Engineer: What is the target?

Analyst: It is an HMA domain-containing protein from Calidithermus, possibly just one domain of it. The site spans strands with hydrophobic side chains, a helix and charged loops.

Engineer: The target sequence is: MSALSRIKRIIVTLSGPNLKAAQLERLRAELEALPGVIGAFISAQTEMAHVVFDSERIKWAQIQKRLEEAGLEVKTLGLGGEHLDPLRAQGA

The starting binder, a nanobody, is: QVQLQESGGGLVQPGGSLRLSCAASGSTFSSLNMGWYRQPPGKQREWVATILSNGNTVYADSVKGRFAISRDNAKNTVYLQMNDLKPEDTAVYYCNAYRGYTDSWGQGTQVTVSS

This is the structural model for those sequences.
Amino acid sequence: MSALSRIKRIIVTLSGPNLKAAQLERLRAELEALPGVIGAFISAQTEMAHVVFDSERIKWAQIQKRLEEAGLEVKTLGLGGEHLDPLRAQGA
Amino acid sequence: QVQLQESGGGLVQPGGSLRLSCAASGSTFSSLNMGWYRQPPGKQREWVATILSNGNTVYADSVKGRFAISRDNAKNTVYLQMNDLKPEDTAVYYCNAYRGYTDSWGQGTQVTVSS
């Protein structure tokens, strides 16, 4: 079987409307409830989202779509490691 | 269909330790991916840790270095060792299992960290 991890960790910066902390927590929980998302974290203070997901169950594009539906613009953070550029993860 | 049964919850002082267990029913336990989630009072459920069928582990940042997930395939059981417990770790802890698109969940076990 593949030696590569199928669990992906993506950290992105967010911009868009100023959502309240309660709205961001509801969005975080909604993301985490998606089949294939393992864990989700959103910080208004750092304007970042951190998503851990099983790439055999869900693709980054589906997760990004949910963030965009909430009115947020997603910008990738190119730091390496388990971070995935959405364009490199089979486009959007 | 996998059935999951958690145990090991309780009341503990800050800085203390607790070990949670989750027993799974099924002859295919070794192919399951297992995890722990928690729901703090008045908050939404959040991920804690995952162990894949191949043994690889991944942790939420808030518990990394303090919690350890492990599995014993001979006993069809996954464990969560919780050390250096803090009041914010107070929650109902749920065991999760999946192999395909269908998740199975336990009933939850209460962990309370209070001085």
């Amino acid at each position: 079987m593949s030696a590569l991890s199928r669990i992906k960790r993506i950290i992105v910066t967010l911009s868009g409307p100023n959502l309240k902390a309660a709205q961001l927590e509801r969005l975080r929980a909604e993301l985490e409830a998606l089949p294939g998302v393992i864990g989700a974290f959103i910080s208004a203070q750092t304007e970042m989202a951190h998503v851990v997901f099983d790439s055999e169950r869900i693709k980054w594009a589906q997760i990004q779509k949910r963030l965009e539906e909430a009115g947020l613009e997603v910008k990738t953070l190119g730091l390496g490691g388990e971070h995935l550029d959405p364009l490199r993860a089979q486009g959007a | 269909q996998v059935q999951l049964q958690e145990s090991g919850g309780g009341l503990v002082q800050p800085g203390g330790s607790l070990r949670l267990s989750c027993a799974a029913s099924g002859s295919t336990f070794s192919s399951l991916n297992m995890g722990w989630y928690r729901q703090p009072p008045g908050k939404q459920r959040e991920w804690v840790a995952t162990i894949l069928s191949n043994g690889n582990t991944v942790y939420a940042d808030s518990v990394k270095g303090r919690f350890a997930i492990s599995r014993d395939n001979a006993k069809n059981t996954v464990y969560l060792q919780m050390n250096d417990l803090k009041p914010e770790d107070t929650a109902v802890y749920y065991c999760n299992a999946y192999r395909g698109y269908t998740d199975s969940w336990g009933q939850g076990t209460q962990v309370t960290v209070s001085s």

How do they meet?

Analyst: The structures and outcomes here are all computer predictions, judged by how a model scores the interface. Numbering is sequential along each chain, without an antibody scheme. The binder's framework Trp47 lies against target Ile38, Gly39, Phe41 and Val52. Its CDR2 touches target Ile7, and its CDR3 meets target Asp54 and Arg57.

Engineer: What does Asp103Tyr do in the binder's CDR3?

Analyst: Predicted affinity falls sharply. Asp103 forms a salt bridge with target Arg57, which neutral tyrosine cannot replace. The variant has no reliable pose, so blaming the lost charge is an inference.

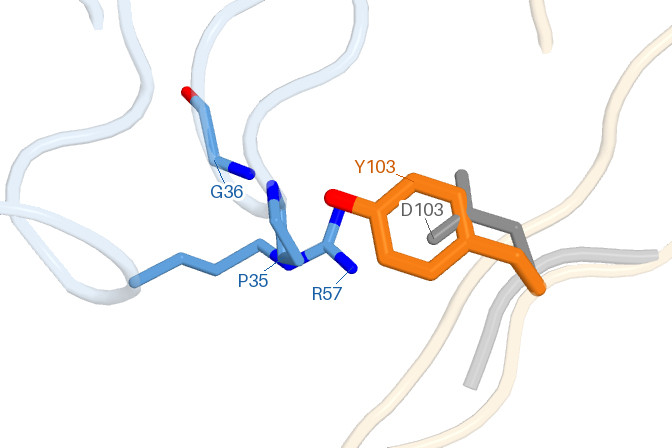
Asp103Tyr overlaid on the earlier pose near target Pro35, Gly36 and Arg57, with the old side chain gray, the new orange and the target blue. These views use one predicted model apiece and draw its polar contacts as dashes; the text counts only contacts that most of the models share.

Engineer: And Tyr98Lys, in the same loop?

Analyst: It ranks far worse. Tyr98 hydrogen-bonds to target Asp54 and rests against both Asp54 and Arg57. Lysine could in principle pair with the aspartate, but it lacks the ring, and the model cannot place this variant confidently.

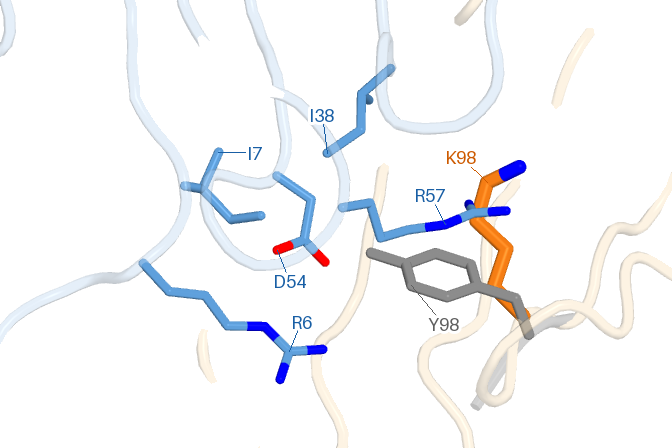
Tyr98Lys overlaid on the earlier pose, with target Asp54 and Arg57.

Engineer: What about Asn33Tyr in CDR1?

Analyst: The modelled interaction gets much weaker, and the pose becomes uncertain. Asn33 only grazes target Arg6, so there is little contact to lose. Perhaps the ring needs more room than is available.

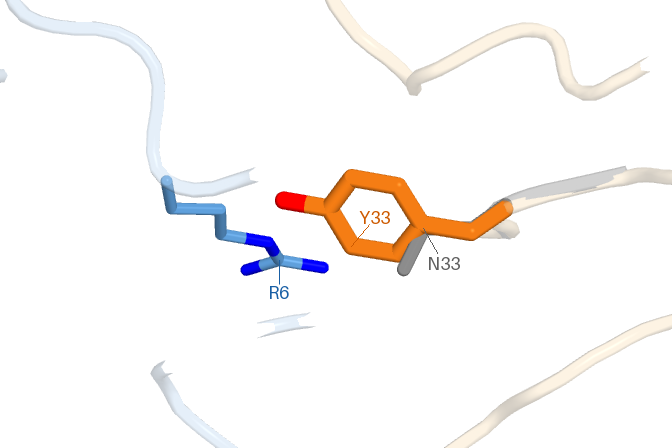
Asn33Tyr overlaid on the earlier pose, beside target Arg6.

Engineer: How does Leu52Lys fare in CDR2?

Analyst: It is predicted to bind far worse, with no dependable pose. Leu52 makes a hydrophobic contact with target Ile7, and a charged side chain is probably a poor partner there.

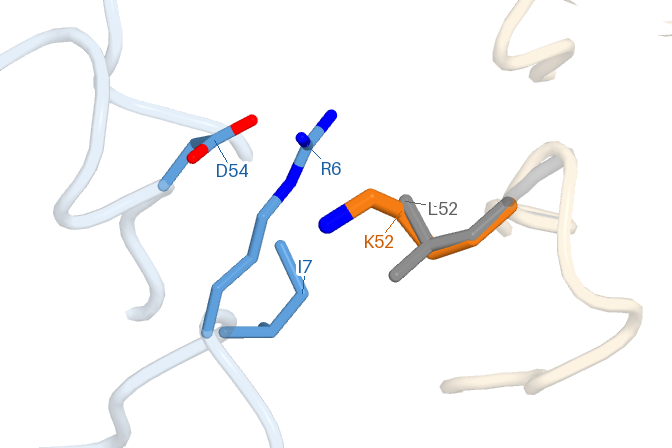
Leu52Lys overlaid on the earlier pose, near target Arg6, Ile7 and Asp54.

Engineer: And Asn33Arg?

Analyst: This variant is far inferior by the score, and its placement is unresolved. Arginine could repel target Arg6, but neutral tyrosine also does badly here, so size is the simpler shared explanation.

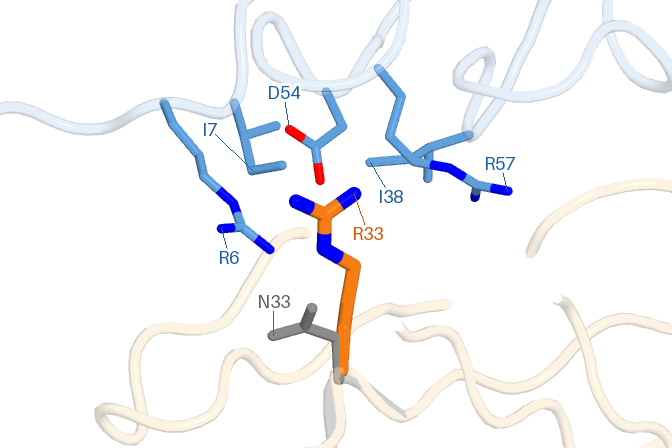
Asn33Arg overlaid on the earlier pose, near target Arg6, Ile7 and Asp54.

Engineer: What happens with Leu52Ile?

Analyst: Predicted affinity rises, and this becomes the working design. Isoleucine sits against target Ile7 just as leucine does. Branching closer to the backbone may give a better fit, though the contacts show no difference.

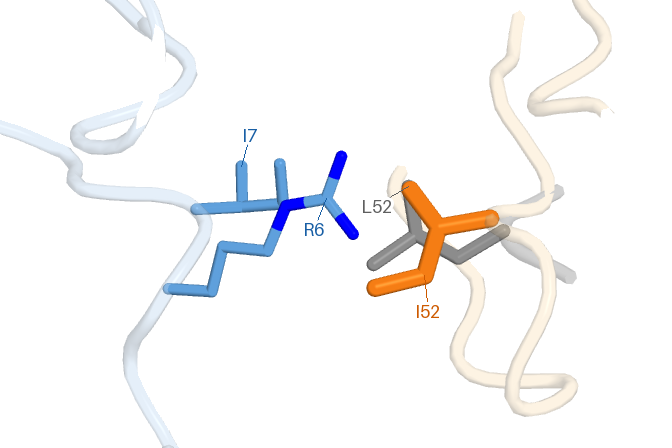
Leu52Ile beside target Arg6 and Ile7.

Engineer: With Ile52 in place, what does Tyr98Phe do?

Analyst: It ranks far below the working design and has no trustworthy pose. Phenylalanine keeps the ring but drops the hydroxyl, which suggests that the hydrogen bond to target Asp54 matters.

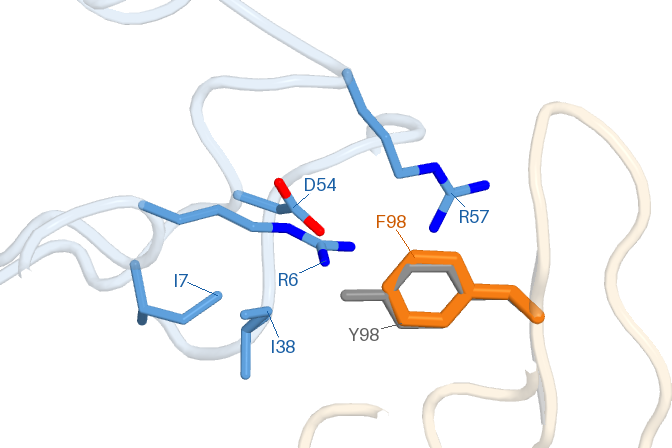
Tyr98Phe overlaid on the earlier pose, with target Asp54 and Arg57.

Engineer: And Ile52Arg?

Analyst: Predicted affinity drops steeply, and the binder has no clear placement. As with lysine, a long, positive side chain replaces the hydrophobic partner of target Ile7. The nearby target Arg6 may add repulsion.

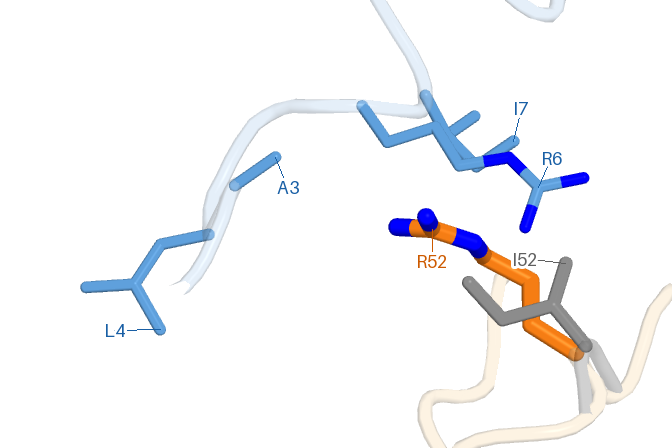
Ile52Arg overlaid on the earlier pose, near target Ala3, Leu4, Arg6 and Ile7.

Engineer: What about Tyr98Asp?

Analyst: It is predicted to bind much worse, without a credible pose. Aspartate is probably too short to reproduce tyrosine's contacts with target Asp54 and Arg57, and it shares Asp54's charge.

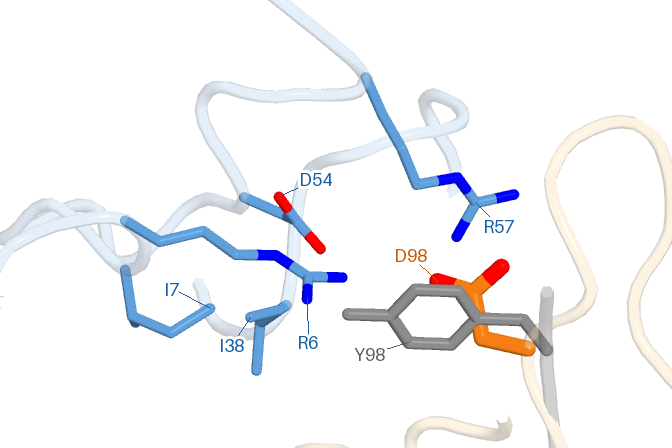
Tyr98Asp overlaid on the earlier pose, with target Asp54 and Arg57.

Engineer: How does Gly100Tyr do in CDR3?

Analyst: The modelled interaction weakens greatly, leaving the pose in doubt. Gly100 hydrogen-bonds to target Arg57 through its backbone. Glycine allows backbone angles that other residues resist, and the loop may rely on that freedom.

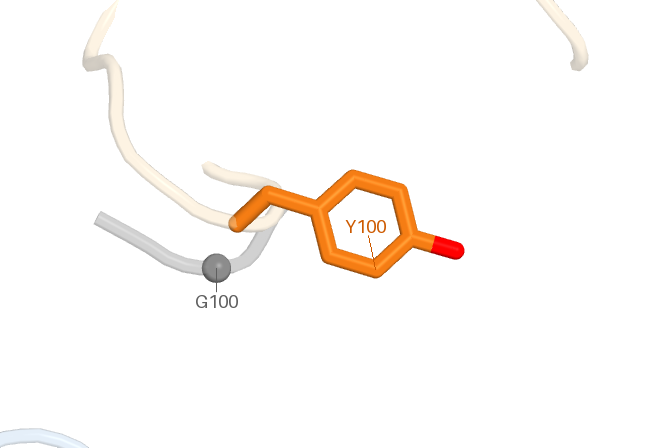
Gly100Tyr overlaid on the earlier pose, with no target residue close enough to draw.

Engineer: And Asp103Glu?

Analyst: It ranks far worse, and the model settles on no pose. Glutamate keeps the charge that pairs with target Arg57 but is one carbon longer, so reach seems to matter as well.

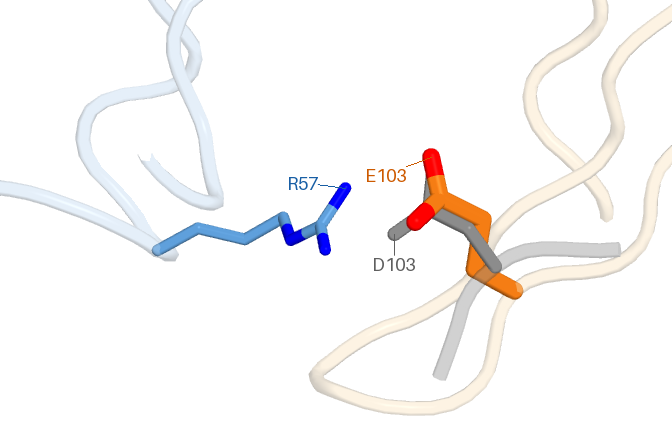
Asp103Glu with target Arg57.

Engineer: What does Gly100Ala do?

Analyst: By the score it is far inferior. Ala100 keeps the backbone bond to target Arg57, and binder Thr50 gains contact with target Ile38, but binder Trp47 loses its backbone hydrogen bond to target Glu32. One added methyl group may be enough to shift how the binder sits.

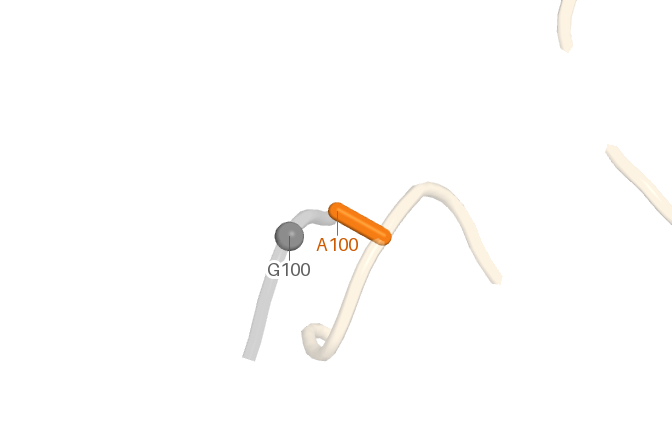
Gly100Ala, with no target residue close enough to draw.

Engineer: And Tyr101Gln, next along the loop?

Analyst: It is predicted to bind better and joins Ile52 in the working design. Like tyrosine, glutamine lies against target Arg57 and bonds to it through the backbone, while binder Gln44 loses its contact with target Glu25. A flexible, polar side chain may suit this charged loop, but the contacts do not explain the gain.

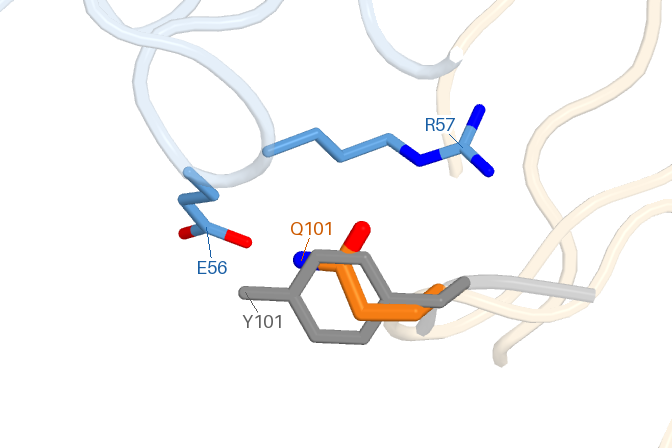
Tyr101Gln beside target Glu56 and Arg57.

Engineer: How does Asp103Glu fare alongside Gln101?

Analyst: Predicted affinity falls a long way. Glu103 keeps the salt bridge with target Arg57, but binder Gln101 loses its backbone bond to that residue. The longer acid plausibly disturbs how the loop gathers around the arginine.

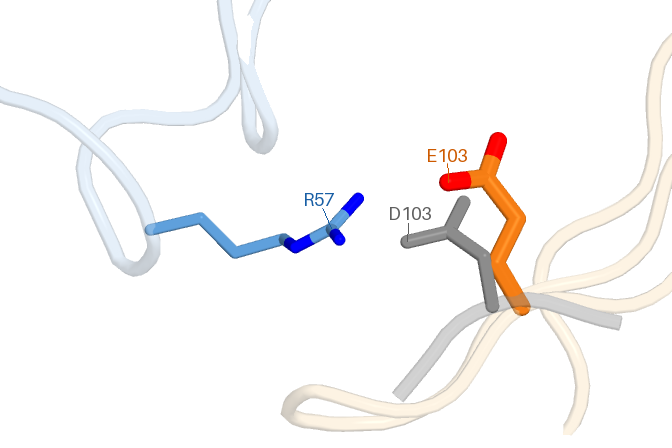
Asp103Glu with target Arg57.

Engineer: What about Tyr98Arg?

Analyst: The modelled interaction becomes much weaker, with no convincing pose. As with lysine, a charge opposite to that of target Asp54 apparently cannot replace tyrosine's hydroxyl and ring, and it might repel target Arg57.

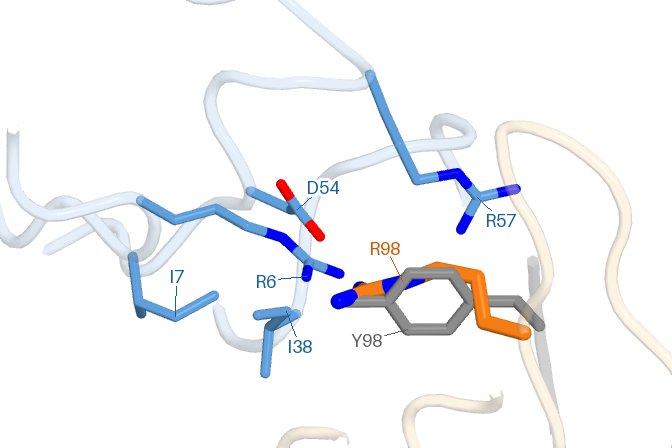
Tyr98Arg overlaid on the earlier pose, with target Asp54 and Arg57.

Engineer: And Gly100Leu?

Analyst: It ranks worse. The backbone bond to target Arg57 survives, but the side chain adds no contact. Lost backbone freedom may be the cost. Alanine's setback is larger, albeit in an earlier design, so bulk alone is an unlikely cause.

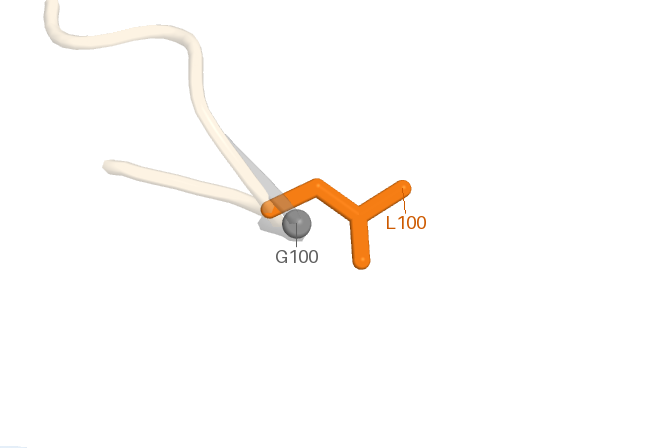
Gly100Leu, with no target residue close enough to draw.

Engineer: What happens with Gly100Asp?

Analyst: It is predicted to bind far worse and cannot be placed with confidence. Although this position bonds to the positive target Arg57, it does so through the backbone, and an acid presumably restricts the loop as other side chains do.

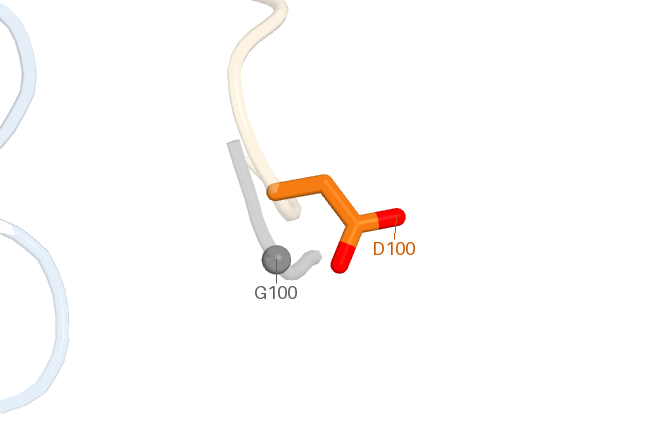
Gly100Asp overlaid on the earlier pose, with no target residue close enough to draw.

Engineer: And Tyr98Phe in the design carrying Gln101?

Analyst: It is far inferior by the score, again with an uncertain pose. Removing the hydroxyl is costly in both backgrounds, which supports a role for the hydrogen bond to target Asp54.

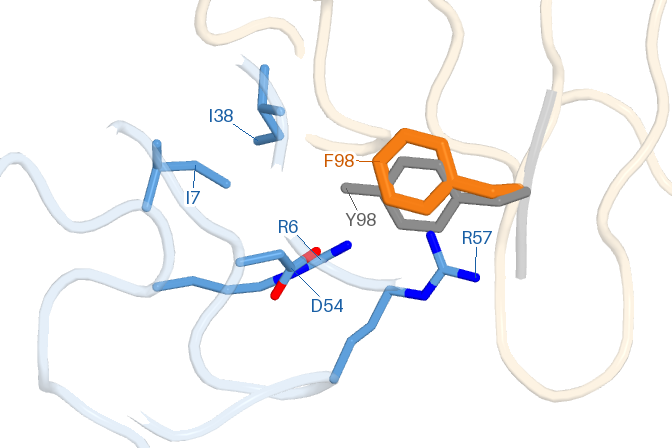
Tyr98Phe overlaid on the earlier pose, with target Asp54 and Arg57.

Engineer: Which design is best overall?

Analyst: Leu52Ile/Tyr101Gln ranks far better than the start, and its predicted interface is confident. In it, the binder's unchanged Asn33 also hydrogen-bonds to target Arg6.

Its sequence is: QVQLQESGGGLVQPGGSLRLSCAASGSTFSSLNMGWYRQPPGKQREWVATIISNGNTVYADSVKGRFAISRDNAKNTVYLQMNDLKPEDTAVYYCNAYRGQTDSWGQGTQVTVSS

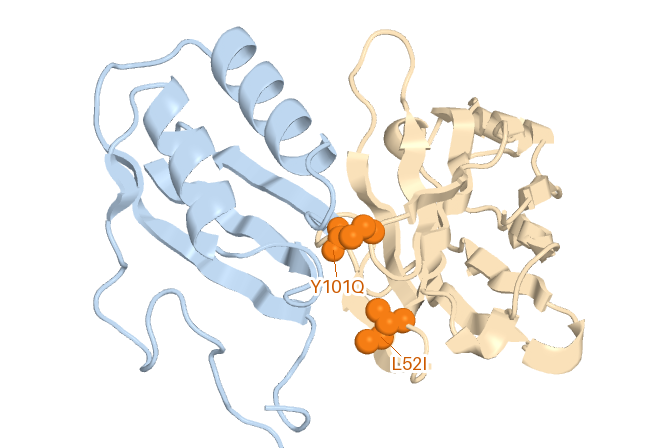
The final complex, with the target pale blue, the binder pale orange and the changed side chains as orange spheres.

Engineer: So what does this target want from a binder?

Analyst: The predictions favor a closely fitted CDR3 around target Asp54 and Arg57. That means tyrosine at binder position 98 for its ring and hydroxyl, glycine at 100, and the short acid aspartate at 103. At 101, where the backbone makes the hydrogen bond, glutamine is preferred to tyrosine. Target Ile7 suits a hydrophobic partner at binder position 52, isoleucine over leucine, and target Arg6 suits the small, polar Asn33.

The binder's framework supplies the rest. Trp47 covers the hydrophobic strands and bonds to target Glu32, Ala60 touches target Phe41, Gln44 touches target Ala29, and Tyr37 and Arg45 make backbone-mediated bonds with target Ile38 and Arg28, respectively. Binder Lys64 remains near the like-charged target Arg9. No variant changes these positions, so their preferences are untested.

The predictions argue against large residues at binder position 33, positive charge at 52, charged residues or phenylalanine at 98, a side chain at 100, and a longer acid or aromatic ring at 103.